Mutating a minibinder against a general secretion pathway protein

The target is a general secretion pathway protein from Enterobacterales.

Target sequence: MYWKIVTAIGLSAALLGCGSHQSPKASMRKVPLPSEQLEQLASTISGATYLKNYCNRSDLGENKDIFNAVVSLAQRKGWDVAHLNQSQLTERSESFYGNLVSNRDITENCTQLNRALASILHSAYPR

Starting binder sequence: SEEIEKAIEEAKEFFIEMLKKAKKGKKAKKKAKKKIKKKLAELVEEYPENEDALFILIHYYFLILMLPNQQPEPVKKLFKAGDEDD

The predicted pose of the binder on its target:
């Protein structure tokens, strides 16, 4: 059963390899595409902000501390954060945050976000 | 590493399929959200220290949250406050 037919290589569908693997190697997906970076960082910043405001995570500091910690982590992982539009990142983070707040399952949100962000936040806030 | 990348790609396909099913109505949306949340939790537990994977998974978690805002009837806008829909 080829679940892989739908491997969202919808773009790559135009680039069918002929048997050699020309696929991106796992070891080199170190840096996402810029649009993916924006989405991933915005959702991470939004989630961490929610943890601060709704889940008693005052240890994360102010919103600007969260923003800077997450962006700094991405920079340390080799992402070219200087090319990210900071206004777009902020705006997207606020959009994700609004959607999260509109979901009234606060206990579940806190459980899921604490679990999913644990390692990222540990690395973002060294110590 | 190739195993993690394959697992994440399979999860993306699963999430996309569940998001498509969620558009069928309120009951289908609730069922799809439950399945996506369960799959996300499993992957986070399986790869709790793979930050590259976690960045991807957290993005999908937020895409799930957009499901309440994409019902067939105009319930609310995703990015604008002040919508007359409740």

All structures and outcomes here are computed predictions, and none has been measured by experiment.

1. Problem: Is the E13Q+A41Q+H59Q mutant predicted to bind worse than the starting design, our first baseline? Solution: Yes, far worse. In the baseline, binder H59 hydrogen-bonds to target E39 and rests against E39 and Q40. Binder A41 only grazes target Q112 and R115, and binder E13 has no steady contact. The mutant cannot be placed reliably on the target. Position 59 is a natural suspect because it has the most to lose, but the three mutations cannot be separated.

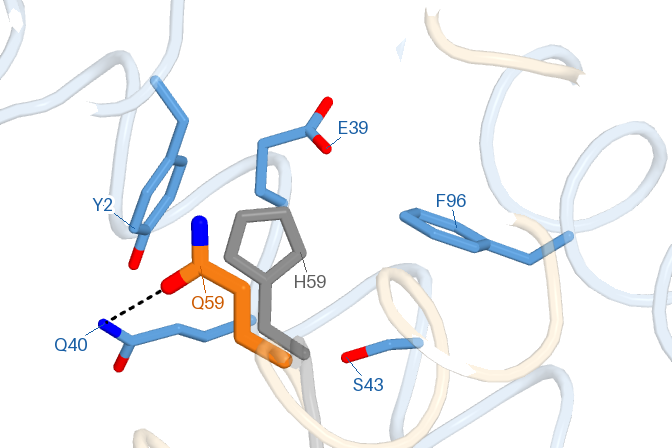
H59Q near target E39, Q40, S43 and F96, with the old side chain gray, the new one orange and target residues blue. Here and below, any dashes link polar atoms that lie close in one sampled model; the text goes by what most predictions agree on, which may be fewer bonds.

2. Problem: Is the F62M+L65N mutant predicted to be the better binder here? Solution: Yes, predicted better. Binder F62 lies against target S43, S46, G47, F96 and L100, and methionine keeps all but G47. Binder N65 trades leucine's packing against target L100 and N103 for a hydrogen bond to N103. The binder shifts, its K37 gaining a salt bridge to target D105 while its D52 loses one to target K77. A flexible hydrophobic side chain and a small amide may suit this partly polar surface, though neither earns the credit alone. This mutant becomes the baseline.

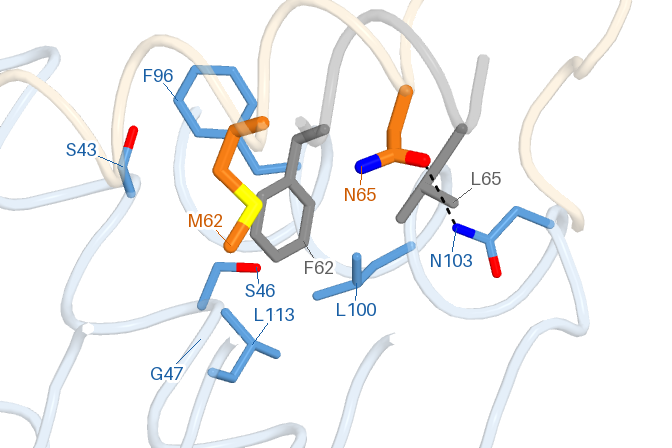
F62M+L65N with target S43, S46, F96, L100 and N103.

3. Problem: With P72L+K77Y, is binding to the target tightened or loosened? Solution: Seemingly neither, by the prediction. Binder P72 and K77, in the fourth helix, only brush target S102 and E94 respectively, and their replacements find no lasting partner. Larger hydrophobic surfaces presumably offer little where they do not meet the target. The baseline stays.

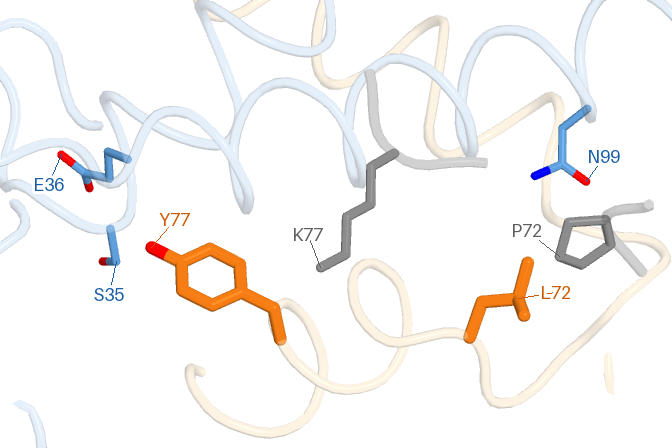
P72L+K77Y with target S35, E36 and N99, the old binder laid onto the new pose.

4. Problem: Assess whether the Y61F+D85N mutant is likely to gain or lose affinity. Solution: Likely neither; predicted affinity holds. Removing the hydroxyl of binder Y61 costs a hydrogen bond to target N109, but the ring still sits against target L100, Q112 and L113. Binder position 85 has no steady contact in either form. The hydrogen bond thus appears dispensable. Neither mutation is kept.

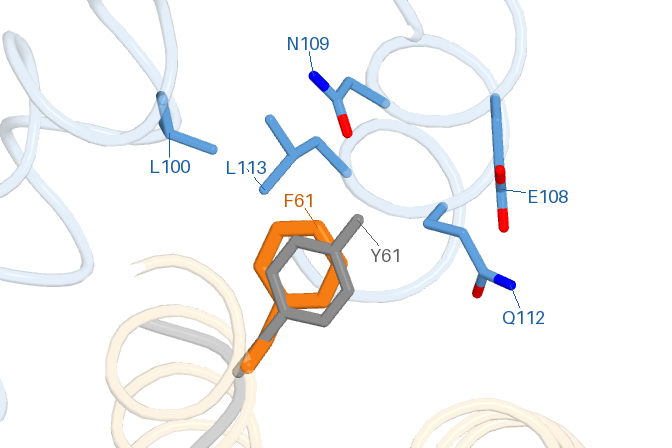
Y61F among target L100, N109, Q112 and L113.

5. Problem: Following I58A+H59Y, how does the binder compare with the baseline? Solution: It is predicted to bind far worse. Binder I58 normally packs against target S43 and L117, while binder H59 hydrogen-bonds to target E39. No dependable complex emerges for the mutant. Alanine may leave a hollow and tyrosine may crowd its neighbors, and either could unsettle the middle of the binder's third helix.

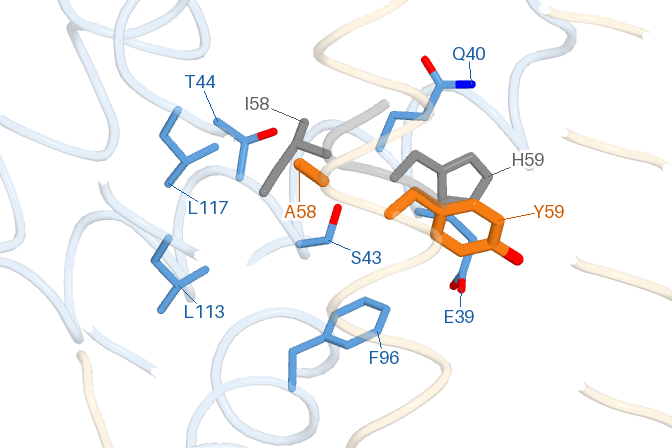
I58A+H59Y with target E39, Q40, S43 and L117.

6. Problem: After I58A+Y61E, does the binder hold the target more or less avidly? Solution: Far less avidly, the prediction suggests. Again the binding arrangement is too uncertain to read. The mutations shorten the side chain that meets target S43 and L117, and put a charge where a ring lay against target L100, Q112 and L113. Glutamate may be unwelcome beside leucines, but I58A, shared with mutant 5, could be enough to explain the loss.

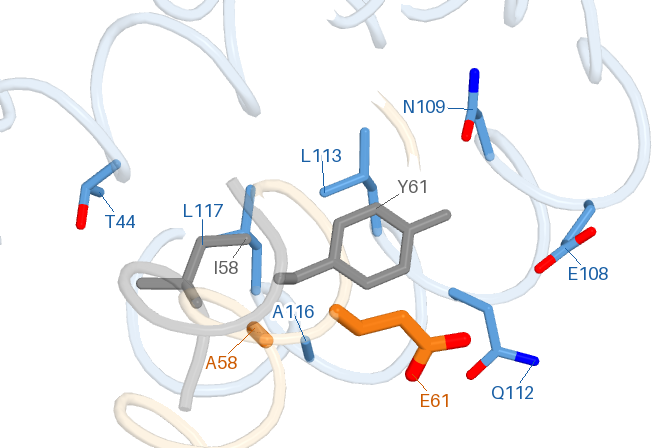
I58A+Y61E laid onto the earlier design's pose, with target N109, Q112, L113 and L117.

7. Problem: Is the M66I+V75Y mutant worse at binding than the baseline? Solution: No, they are predicted to be comparable. Binder I66 retains methionine's contacts with target F96 and N99 but no longer reaches R92. Binder Y75 gives up valine's contact with target G98. Those lost contacts seem to matter little, and the mutant is not carried forward.

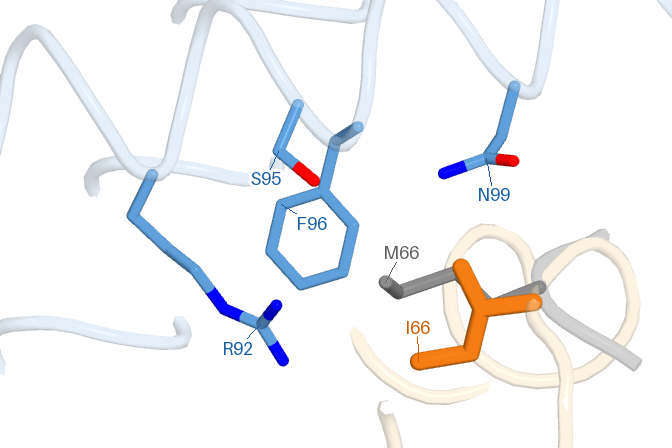
M66I beside target R92, S95, F96 and N99.

8. Problem: Is the Q70K+V75R mutant predicted to be the better binder? Solution: No, predicted comparable. Binder Q70 touches target N103 and binder V75 touches target G98, whereas neither positively charged replacement settles against anything. The binder moves, and the salt bridge from its K37 to target D105 also goes. These contacts appear to be peripheral. Mutant 2 remains the baseline.

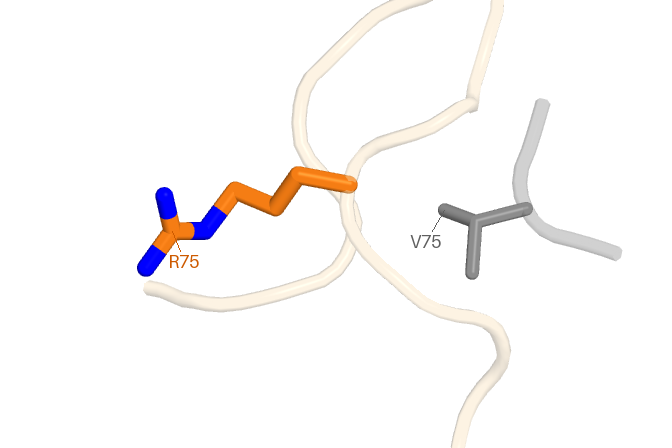
V75R with the old binder laid onto the new pose and no target residue close enough to draw.

9. Problem: With I4V+Y61N, is binding tightened or loosened? Solution: Seemingly neither, as modelled. Binder position 4 skims target M28 before and after. Binder N61 loses tyrosine's hydrogen bond to target N109 and its packing against L100, and only just reaches Q112 and L113. Even the ring therefore looks optional, although a shift that restores the salt bridge between binder D52 and target K77 may offset some loss. The baseline is unchanged.

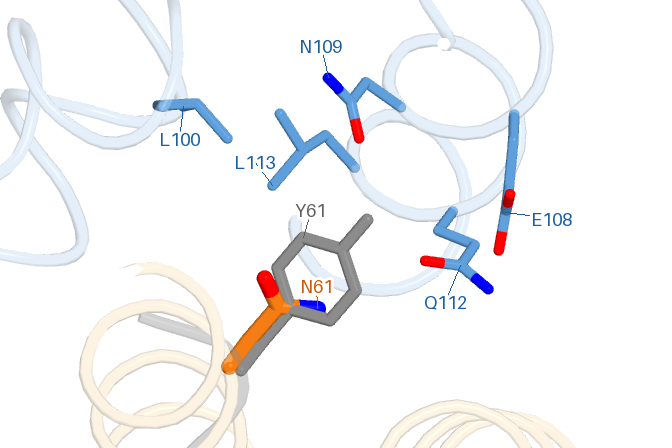
Y61N with target L100, N109, Q112 and L113.

10. Problem: Assess whether K38E+N65Q+Q70K is likely to raise or lower affinity. Solution: Likely neither; affinity is expected to hold. Binder Q65 preserves the hydrogen bond to target N103 and adds packing against N99 and L100. Binder K70 loses glutamine's contact with target N103, and binder position 38 has no regular partner with either charge. Both amides seem acceptable at position 65, and the baseline keeps its asparagine.

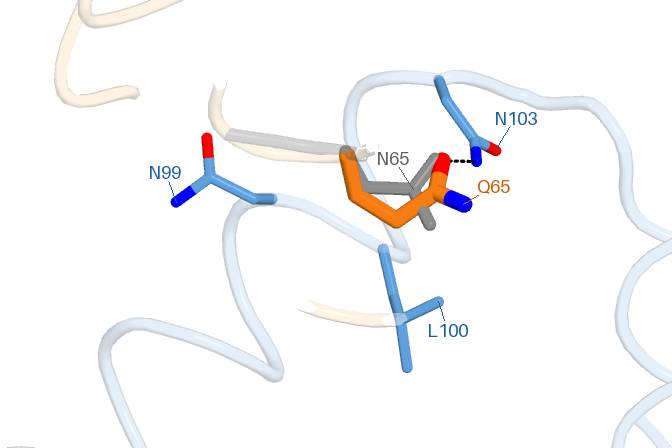
N65Q beside target N99, L100 and N103.

11. Problem: Following I58A+N65Q+E73N, how does binding compare with the baseline? Solution: It is computed to be far worse. Binder A58 merely grazes target S43, T44 and L117, where isoleucine packed against S43 and L117. Binder Q65 still bonds to target N103, but binder position 73 loses a backbone hydrogen bond to target S102, and binder E51 slips off target S119. N65Q was tolerated in mutant 10, whereas every mutant with I58A fares badly. That points to a need for isoleucine's bulk, although I58A never appears alone.

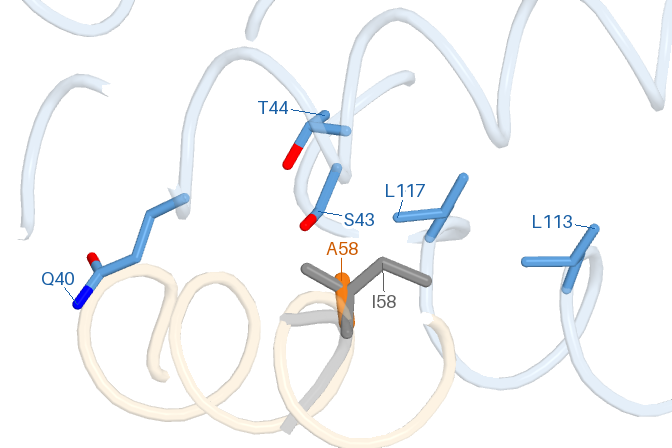
I58A with target S43, T44, L113 and L117.

12. Problem: After E49Y+H59E+M62W, does the binder engage the target more or less avidly? Solution: Far less avidly, by the prediction, and no trustworthy placement is found. Binder E59 would face target E39, turning histidine's hydrogen bond into a likely repulsion. Tryptophan may be too large for the space binder M62 fills among target S43, S46, F96 and L100. Binder E49 hardly meets target S119, making it a less obvious cause.

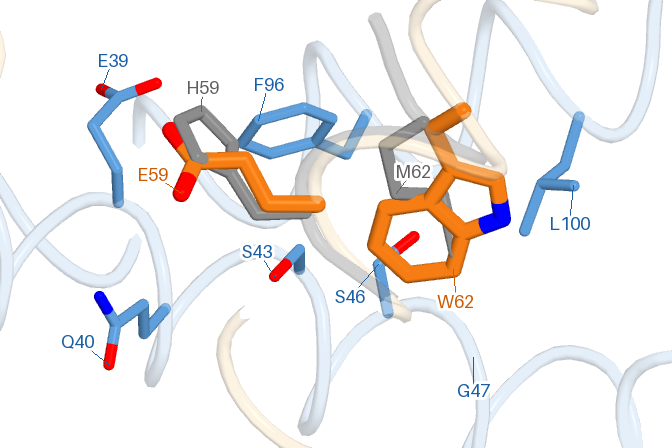
H59E+M62W with target E39, S43, S46, F96 and L100.

13. Problem: Is the E51H+L54Y mutant worse at binding than the baseline? Solution: Yes, predicted far worse. Binder H51 keeps the hydrogen bonds to target S119 and S123 but loses glutamate's salt bridge to target K77. Binder L54 fits against target A116 and I120, while tyrosine lies against S119 and I120, and binder V44 also leaves target A116. The missing charge, the added bulk or both may be responsible.

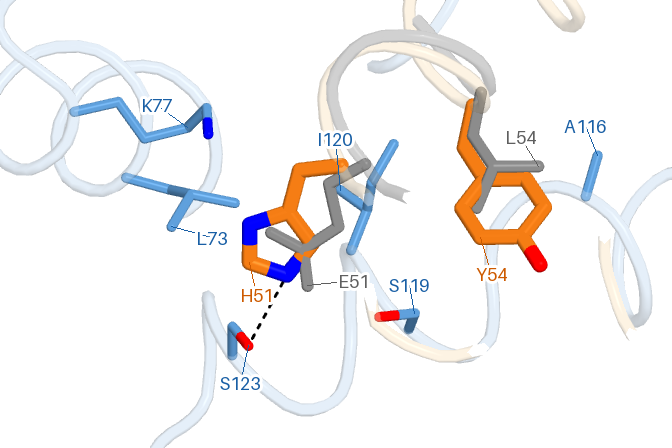
E51H+L54Y with target K77, A116, S119, I120 and S123.

14. Problem: Is the L54F+F55L mutant predicted to be the better binder here? Solution: No, predicted far worse. Binder F55 spans target Q40, T44, K77, W79 and I120, and leucine falls short of Q40 and T44. Binder F54 still meets target A116 and I120, but the binder shifts and its E51 loses the hydrogen bond to target S119. The swap preserves composition, so the placement of the ring evidently matters: position 55 may now be underfilled, position 54 overfilled, or both.

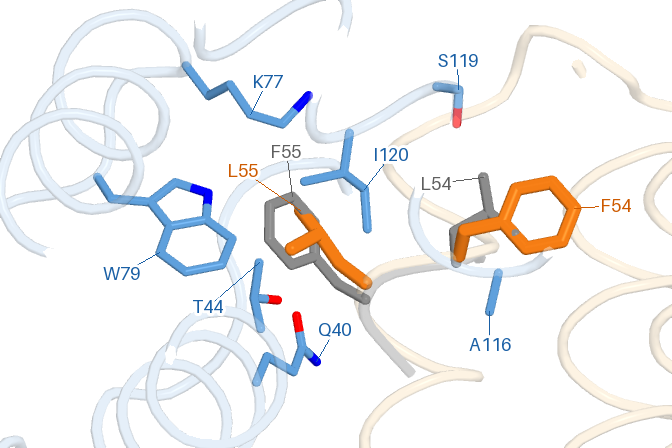
L54F+F55L with target Q40, T44, W79, A116 and I120.

15. Problem: With F55R+Y60L, is binding tightened or loosened? Solution: Greatly loosened, by the look of the model. Binder R55 retains contact with target Q40 and W79, loses the packing against T44, K77 and I120, and brings a positive charge close to target K77. Binder position 60 has no steady contact either way. Lost packing and repulsion at position 55 are the likelier explanation, though Y60L could affect the binder's own fold.

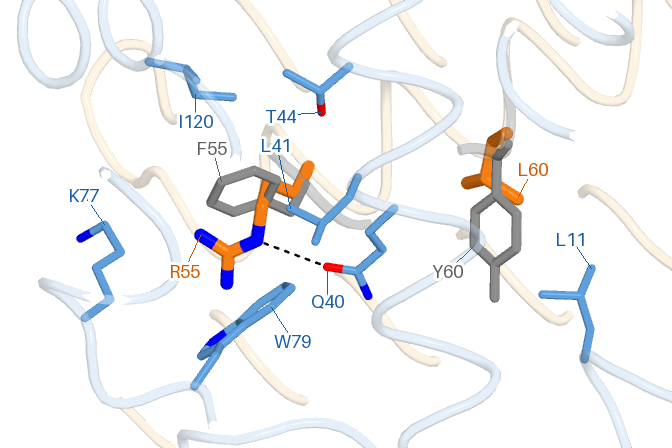
F55R+Y60L with target Q40, T44, K77, W79 and I120.

16. Problem: Assess whether the L54Y+M62V mutant is likely to gain or lose affinity. Solution: It is predicted to lose a great deal. Binder Y54 keeps leucine's partners, target A116 and I120, while the shorter binder V62 loses target S46. As in mutants 13 and 14, a ring at position 54 comes with a shift that separates binder V44 from target A116. An aromatic residue here may wedge the surfaces apart, although valine could share the blame.

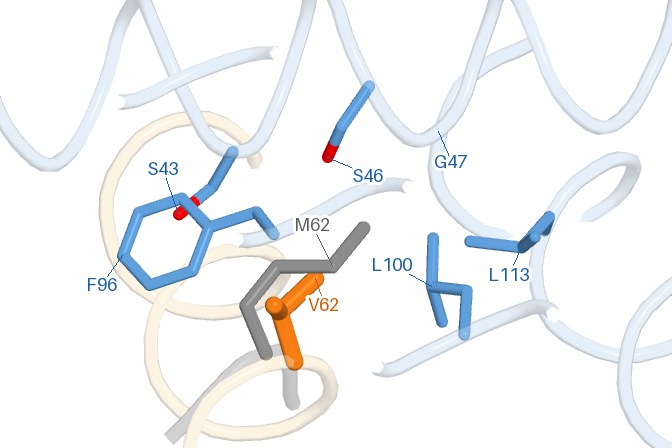
M62V among target S43, S46, F96 and L100.

17. Problem: Following M18E+P74D, how does the binder compare with the baseline? Solution: It is predicted to bind better. Neither position has a steady target contact before or after. In the adjusted pose, binder L63 meets target F96 and binder N65 meets target L100, while binder M66 leaves target R92. The effect seems indirect, and the contacts do not reveal how either mutation produces it. Both are carried forward with F62M+L65N as the new baseline.

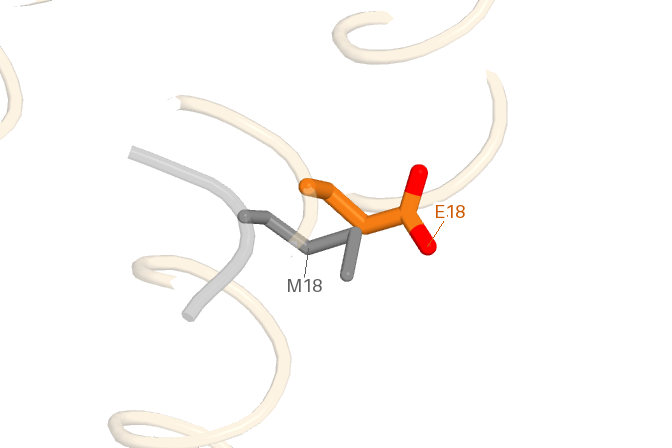
M18E, with no target residue near enough to be drawn.

18. Problem: After D52R+N65Y, does the binder hold the target more or less avidly? Solution: Far less avidly, according to the prediction. Binder D52 lightly touches target K30 and K77, whereas arginine hydrogen-bonds to the backbone of target S27, R29 and K30. Binder Y65 exchanges the hydrogen bond to target N103 for one to N109 and packs more widely. Meanwhile the pose changes, parting binder E51 from target S119 and binder L54 from target A116. The larger side chains may win their contacts at the expense of the helix's overall fit.

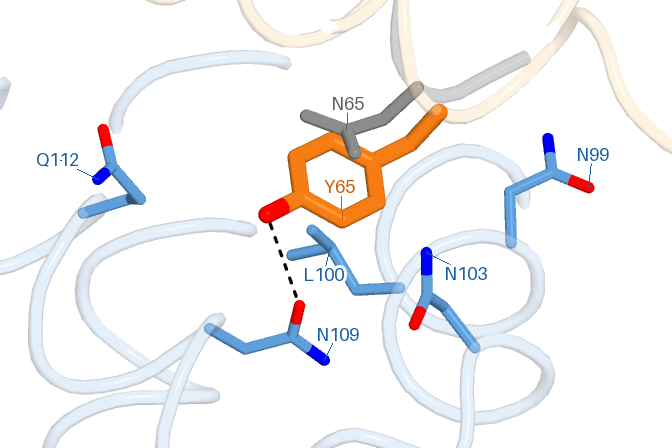
N65Y with target N99, L100, N103 and N109, the old binder laid onto the new pose.

19. Problem: Is the K37R+H59N+K76I mutant worse at binding than the baseline? Solution: No, it is predicted to be better. Binder R37 forms salt bridges with target D105 and E108, where the baseline's lysine pairs only with E108. Binder N59 keeps the hydrogen bond to target E39 and adds one to S43, while giving up contact with F96. Binder position 76 has no steady contact in either form. Arginine's broad charged group and asparagine's compact amide are both plausible contributors, but neither is isolated. All three mutations are kept.

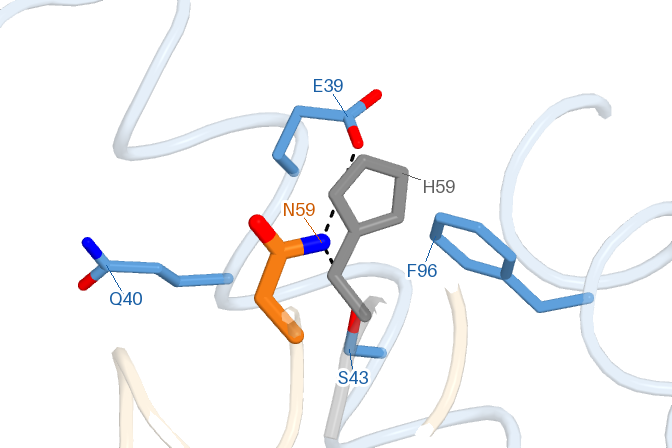
H59N with target E39, Q40, S43 and F96.

Mutant 19 is the best design overall. It carries M18E+K37R+H59N+F62M+L65N+P74D+K76I, has a confidently modelled interface, and is predicted to bind far better than the start.

Final binder sequence: SEEIEKAIEEAKEFFIEELKKAKKGKKAKKKAKKKIRKKLAELVEEYPENEDALFILINYYMLINMLPNQQPEDVIKLFKAGDEDD

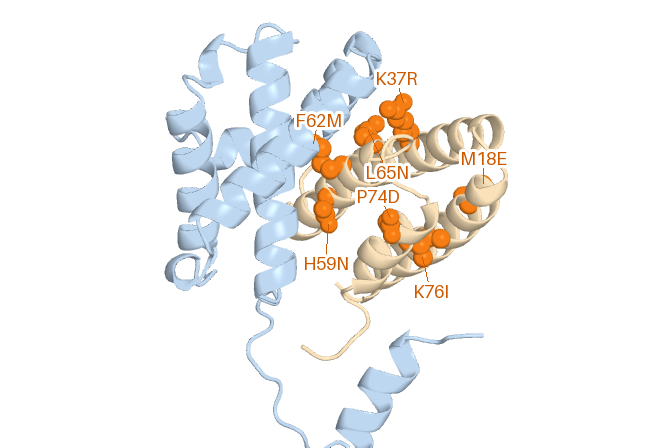
The whole final complex, with the target pale blue, the binder pale orange and the side chains that differ from the start as orange spheres.

What, then, does this target want from a binder? The predictions favor an interface carried by the binder's third helix, with hydrophobic side chains of well-matched size. These are leucine at 54 against target A116 and I120, phenylalanine at 55 among target Q40, T44, K77, W79 and I120, isoleucine at 58 against target S43 and L117, and methionine at 62 beside target F96 and L100.

Around that core, they favor glutamate at 51 for target K77, S119 and S123, asparagine at 59 for target E39 and S43, an amide at 65 near target L100, and arginine at 37 for target D105 and E108. Binder positions 61, 66, 70 and 75 appear more forgiving.

The predictions argue against rings at 54, leucine or arginine at 55, alanine at 58, and glutamine, tyrosine or glutamate at 59. With less evidence, they also discourage losing the charge at 51, placing tryptophan or valine at 62, and combining arginine at 52 with tyrosine at 65. Because every mutant changes several residues, each of these preferences remains an inference.